# Recognition of a DsrE family protein by a helical minibinder

The target, a DsrE family protein from Bacteroidota, presents a chemically mixed surface in which aromatic rings lie among acidic and basic side chains. A binder must cover the rings while accommodating neighboring charges of both signs, since burying a polar group without a partner costs hydration energy.

Target sequence: MNKFLLSIALLIAATSLNAQSEKYKIVFDLNDGDTATHSTVLRQFNNVLKAAPDAELELVCHGKAVNMFVKDKVYFEEKIKELKSKATVSFKVCANSLRRFNIDKSQISDLAEIVPVAILELSAKQKEGWSYIKAGN

Starting binder, 67 residues: QNLAALFPSPEAARRMKKRLRDGLTAPSILVDRAKAKTTSPEVRAELTRIQDTLFEMLDAVDEAFPV

The two are predicted to dock like this:
Amino acid sequence: MNKFLLSIALLIAATSLNAQSEKYKIVFDLNDGDTATHSTVLRQFNNVLKAAPDAELELVCHGKAVNMFVKDKVYFEEKIKELKSKATVSFKVCANSLRRFNIDKSQISDLAEIVPVAILELSAKQKEGWSYIKAGN
Amino acid sequence: QNLAALFPSPEAARRMKKRLRDGLTAPSILVDRAKAKTTSPEVRAELTRIQDTLFEMLDAVDEAFPV
């Protein structure tokens, strides 16, 4: 019996089973300062993760949305920590927007990463194969 | 069900939607803040259930008022 061919067949079968899994990579674009809209985005993250627990989610905040991560005003801090602890979730804040609103980078929560330009981050993620969603209502 | 259609104008429906969203968002923030203060896993679990309910109500508002 040709054990080499059996080994190849088993490897093909294993890779085929893995290839049937669909994995979502979604980048959300948010520029709204409204706290109710921020809660909508977090609810949308919850709903996506319930349907697809291995999804990778990123929120890019620019314009007034950067206020979502200003220290002492992260109104959904515990919900954000929960999402980050149970899934691949990241939050990005636009440095250009911080300058526009006179917000010092030291005022931004460690729950988010500061990126130089939100539009370039959104473009880079889409080039990497992430789907784009305009966040909020 | 589109409750917005029961209003005299789209602007009137948007005003009601905003009042409902703000009225449910404020308590959800207070619950999140309370979760940060407690060291009791039982109390935290109860606060989480309350916040989840408020979030479900916000989803219902957004669905009923697609304006």

All structures and binding outcomes here come from computation, not from experiment.

The binder's first helix runs past the target's Asp34, Thr35 and Ala36 to the stretch from Tyr75 to Lys79. Its second helix faces the target's Ser39, Arg43, Phe76 and Lys79. Each mutant is made from, and compared with, the best binder so far, called the template.

Mutant 1. Asp52→Val replaces a second-helix carboxylate that grazes the target's Lys79. The mutation is predicted to impair binding. Valine rests against the target's Phe76, and the binder adopts a different pose. The nonpolar contact may not repay the loss of a negative charge near the lysine.

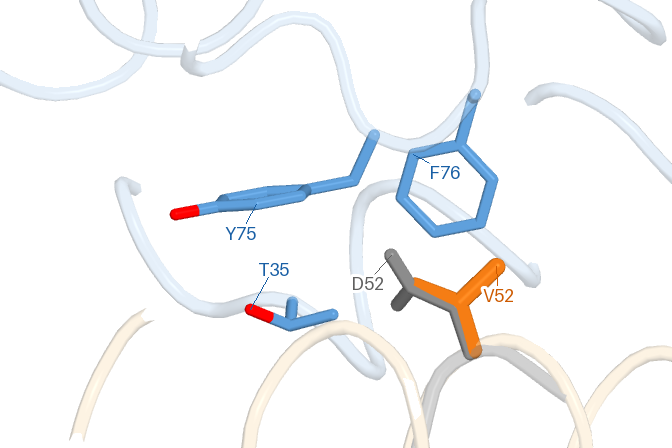
Asp52→Val near the target's Thr35, Tyr75 and Phe76, with the old binder superimposed on the new pose (old side chain gray, new one orange, target residues blue). These views use one predicted model apiece and draw its polar contacts as dashes; the text goes by what most predictions agree on, which may be fewer bonds.

Mutant 2. Asp62→Tyr alters a second-helix residue in marginal contact with the target's Thr40. Predicted affinity decreases. Tyrosine hydrogen-bonds to Thr40 and lies against the target's Asn137, while the binder's Thr25 and Asp59 gain hydrogen bonds. These additions do not explain the loss, though a carboxylate may better suit the vicinity of the target's Arg43.

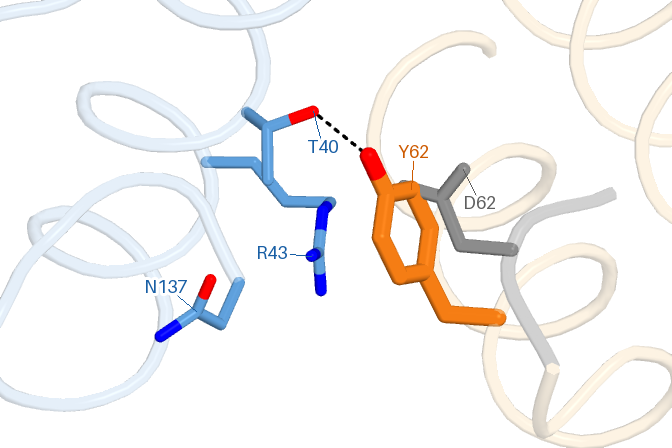
Asp62→Tyr with the target's Thr40, Arg43 and Asn137.

Mutant 3. Thr25→Leu, Ile29→Gln, Asp32→Asn and Asp59→Trp are made together. In the template, Thr25 meets the target's Thr35 and Ala36, and Ile29 covers its Tyr75 and Phe76. Asp32 hydrogen-bonds to the target backbone from Glu77 to Lys79, and Asp59 pairs with the target's Arg43. The predicted loss is large, and no reliable pose emerges. Nonpolar and charged contacts change at once, so the cause cannot be isolated.

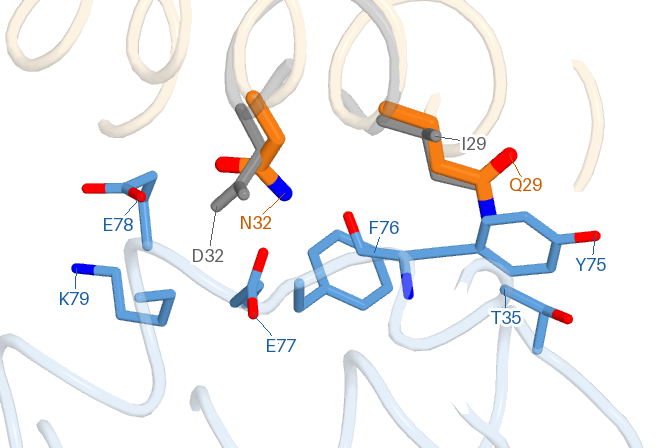
Asp32→Asn and Ile29→Gln, overlaid on the template's pose, with the target's Thr35 and Tyr75 through Lys79.

Mutant 4. Lys35→Tyr exchanges a first-helix cation lying along the target's Glu78 for an aromatic ring. This is predicted to destabilize the complex. Tyrosine keeps that contact, but the salt bridge from the binder's Arg44 to Glu78 disappears, as does the contact between the binder's Phe55 and the target's Phe76. A neutral ring is probably a poorer match for this acidic patch.

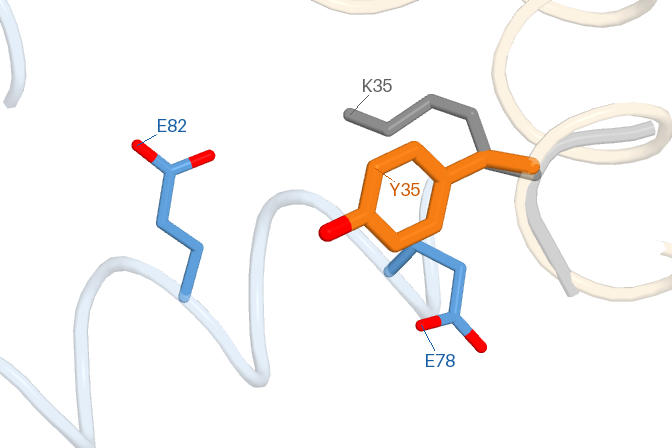
Lys35→Tyr with the target's Glu78 and Glu82.

Mutant 5. Thr25→Phe, Ala36→Glu, Phe55→Ser and Asp59→Gln span both helices. Thr25 and Asp59 have the partners described above, the binder's Ala36 abuts the target's Glu78, and Phe55 nestles among the target's Ser39, Arg43, Phe76 and Lys79. Predicted affinity falls sharply, and the binder cannot be placed with confidence. Removing the ring and setting an acid beside Glu78 are both plausible causes.

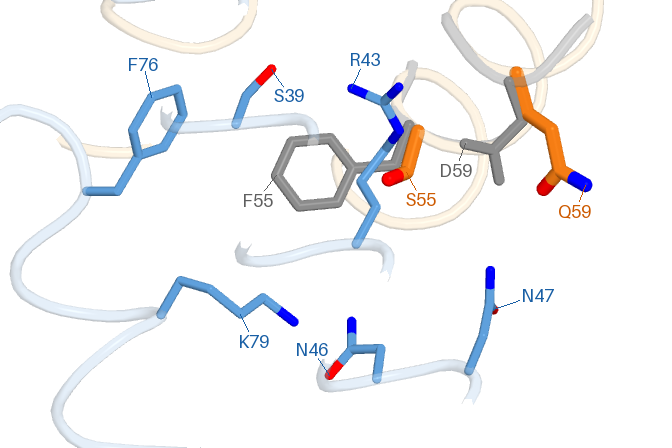
Phe55→Ser and Asp59→Gln, overlaid on the template's pose, with target residues including Arg43, Phe76 and Lys79.

Mutant 6. Ile29→Lys and Asp32→Asn alter the residues facing the target's aromatic loop and adjoining backbone. They come with Gln51→Trp and Leu58→Lys, whose original side chains brush the target's Phe76 and Lys79, and its Ser39, respectively. The set is predicted to impair binding severely, leaving no dependable pose. Asn32 recurs from mutant 3 and should accept hydrogen bonds less strongly than aspartate, but the other mutations could equally be responsible.

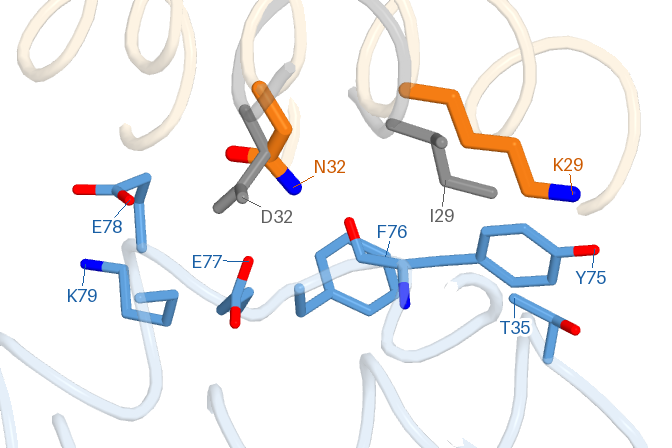
Asp32→Asn and Ile29→Lys, overlaid on the template's pose, with the target's Thr35 and Tyr75 through Lys79.

Mutant 7. Ile29→Ala, Arg33→His, Lys35→Arg and Asp62→Gly are combined. Ile29 and Lys35 adjoin the target's aromatic pair and Glu78, respectively, while Arg33 skims its Tyr75 and Asp62 its Thr40. The result is a predicted loss. Arg35 forms a salt bridge with the target's Glu82, though it also approaches the like-charged Lys79. Ala29 retains Phe76 but loses Tyr75, and His33 and Gly62 make no lasting contact. Reduced coverage of the target may outweigh the new ion pair.

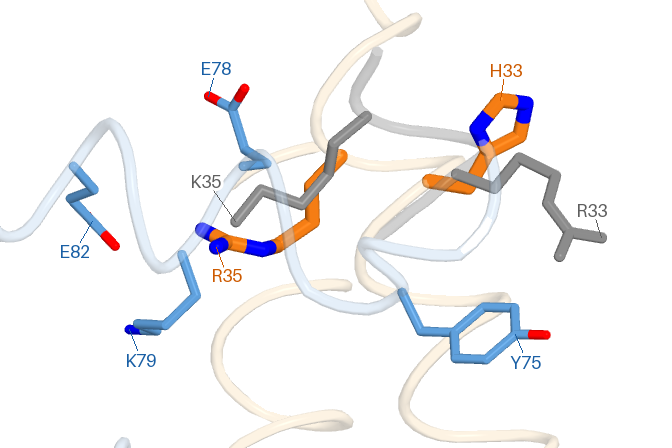
Lys35→Arg and Arg33→His with the target's Tyr75, Glu78, Lys79 and Glu82.

Mutant 8. Asp52→Asn removes the charge at the edge of the target's Lys79 while nearly preserving shape. Predicted affinity decreases. Asparagine makes the same glancing contact as aspartate. Since valine also fares worse here, the likely common factor is lost electrostatic attraction to the lysine.

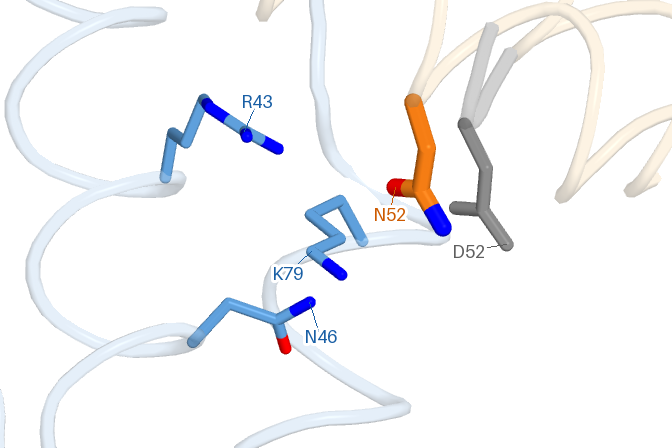
Asp52→Asn with the target's Arg43, Asn46 and Lys79.

Mutant 9. Arg21→Ser removes a first-helix salt bridge to the target's Asp34 and a hydrogen bond to its Thr37. Alongside it, Ala36→Tyr adds bulk by the target's Glu78, Phe55→Gln replaces the ring between its Arg43 and Phe76, and Asp62→Gln neutralizes the acid near its Thr40. The complex is predicted to be greatly destabilized, and its geometry is uncertain. As in mutant 5, Phe55 is lost and the binder's position 36 enlarged, so their effects remain entangled.

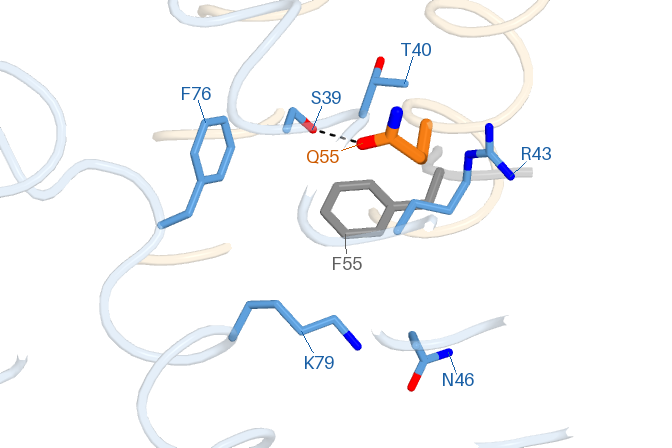
Phe55→Gln with target residues including Ser39, Arg43, Phe76 and Lys79.

Mutant 10. Pro10→Val, Lys35→Arg, Gln51→Ser and Asp59→Asn are introduced together. Pro10 has no persistent target contact, Lys35 flanks the target's Glu78, Gln51 skirts its Phe76 and Lys79, and Asp59 pairs with its Arg43. The combination is predicted to improve binding and becomes the template.

Arg35 again bridges to the target's Glu82, Ser51 hydrogen-bonds to its Lys79, and Asn59 holds its Arg43 through a hydrogen bond. Val10 stays out of contact. The salt bridges from the binder's Arg21 and Arg44 lapse. The new polar pairings may more than compensate, but no single mutation can be credited.

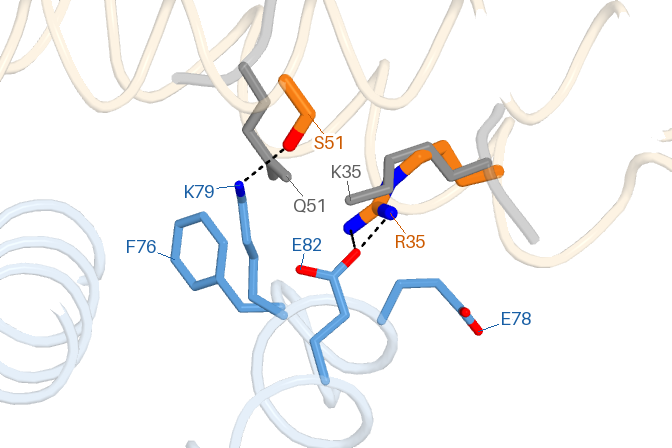
Lys35→Arg and Gln51→Ser with the target's Phe76, Glu78, Lys79 and Glu82.

Mutant 11. Phe55→Tyr adds a hydroxyl to the ring now enclosed by the target's Leu42, Arg43, Phe76 and Lys79. A large predicted loss follows, with no trustworthy pose. The pocket probably lacks room or a hydrogen-bonding partner for the hydroxyl. A need for a snug, nonpolar ring would also fit the serine and glutamine mutants.

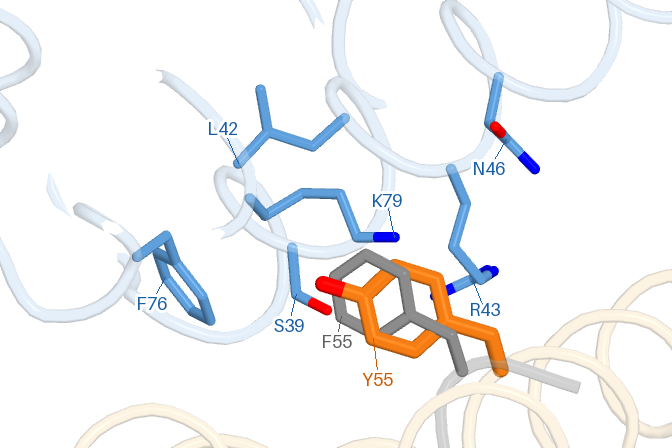
Phe55→Tyr with target residues including Leu42, Arg43, Phe76 and Lys79.

Mutant 12. Ser51→Trp replaces the small residue hydrogen-bonded to the target's Lys79. It is predicted to impair binding heavily, and no convincing complex forms. Glutamine and serine both permit a pose here, so the indole is probably too bulky. It may also have contributed to the result for mutant 6.

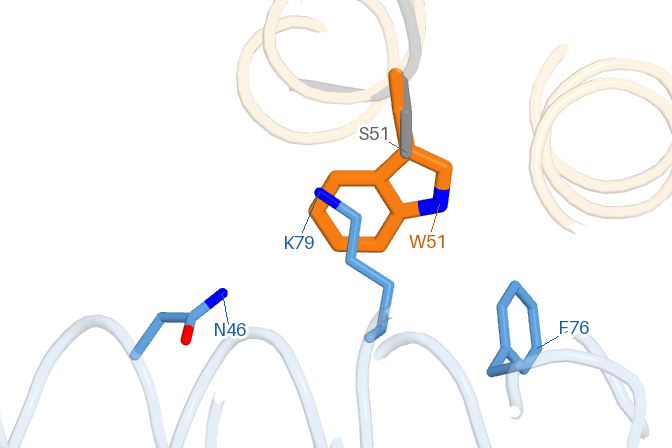
Ser51→Trp, overlaid on the template's pose, with the target's Asn46, Phe76 and Lys79.

Mutant 13. Arg21→Ile removes a side chain that now hydrogen-bonds to the target's Thr40 and Ala36 backbone, close to its Arg43. Predicted affinity is essentially unchanged, and the template is kept. Isoleucine only grazes the target's Ala36. Relief of repulsion between the arginines may offset the lost hydrogen bonds.

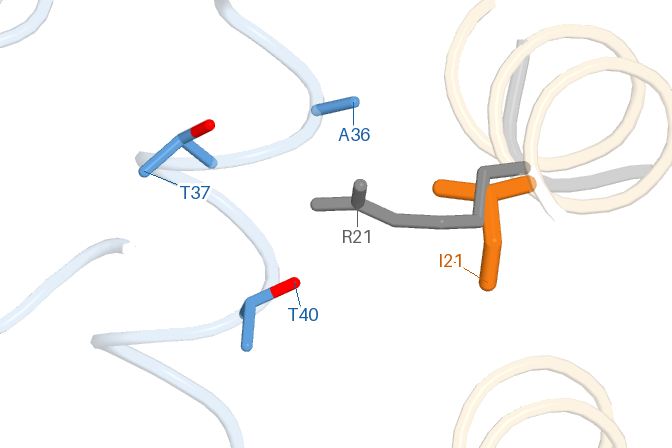
Arg21→Ile with the target's Ala36, Thr37 and Thr40.

Mutant 14. Arg21→Leu, Ile29→Phe, Arg35→Glu and Leu58→Gly are combined. Arg21 has the contacts just described, Ile29 covers the target's Thr35, Tyr75 and Phe76, Arg35 pairs with its Glu82, and Leu58 leans on its Arg43. Predicted affinity decreases steeply. Phe29 retains only Tyr75, Glu35 sets an acid against the target's Glu78, and Leu21 and Gly58 scarcely reach Arg43. The binder's Phe55 also loses Phe76. Uncovering that target ring and reversing the charge at position 35 may both contribute.

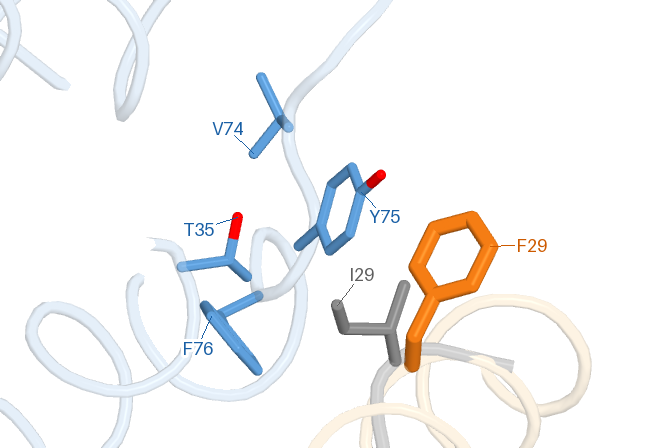
Ile29→Phe with the target's Thr35, Val74, Tyr75 and Phe76.

Mutant 15. Ala36→Gly deletes a first-helix methyl group that rests against the target's Glu78. The mutation is predicted to stabilize the complex and is carried into the template. Glycine has only faint contact with Glu78, and the binder's Arg33 loses a contact with the target's Tyr75. Reduced contact does not explain the gain, although the methyl may have crowded the glutamate.

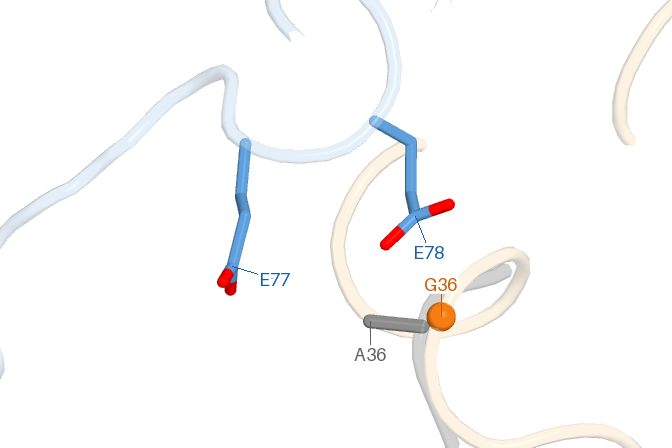
Ala36→Gly with the target's Glu77 and Glu78.

Mutant 16. Lys18→Arg conserves the charge of a first-helix residue with no stable target contact. The outcome is a predicted loss, and the template stands. Arginine finds no steady partner either, so the contacts offer no explanation.

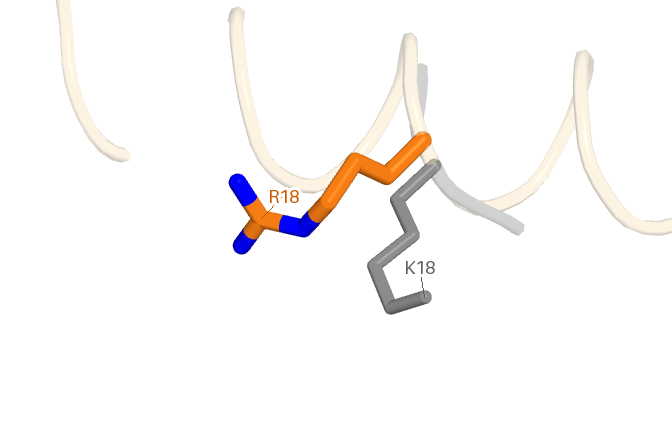
Lys18→Arg, with no target residue near enough to be drawn.

The best design is mutant 15, which carries Pro10→Val, Lys35→Arg, Ala36→Gly, Gln51→Ser and Asp59→Asn. It shows a large predicted gain over the starting binder, and its interface is modelled with confidence.

Final binder: QNLAALFPSVEAARRMKKRLRDGLTAPSILVDRARGKTTSPEVRAELTRISDTLFEMLNAVDEAFPV

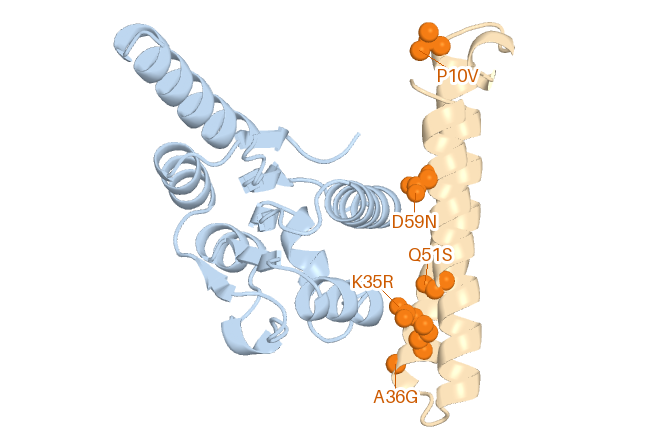
The final complex, with the target pale blue, the binder pale orange and the side chains that differ from the start as orange spheres.

The predictions favor a closely fitted nonpolar center, with the binder's Phe55 among the target's Leu42, Arg43, Phe76 and Lys79, and its Ile29 over the target's aromatic loop. The binder's Asp32 appears to anchor the target backbone from Glu77 to Lys79. Neither Ile29 nor Asp32 is varied alone, so their importance is less certain.

Around this center, the predictions favor complementary charges and small side chains. The binder's Asp52 and Asp62 end in salt bridges with the target's Lys79 and Arg43, and a cation at position 35 suits the target's Glu78 and Glu82. Glycine is preferred at binder position 36. Ser51 and Asn59 supply hydrogen bonds to the target's Lys79 and Arg43, while position 21 tolerates isoleucine. The changes to avoid are a hydroxyl on Phe55, a bulky ring at position 51, loss of the charge at 52, tyrosine at 35 or 62 and, for unclear reasons, arginine at 18.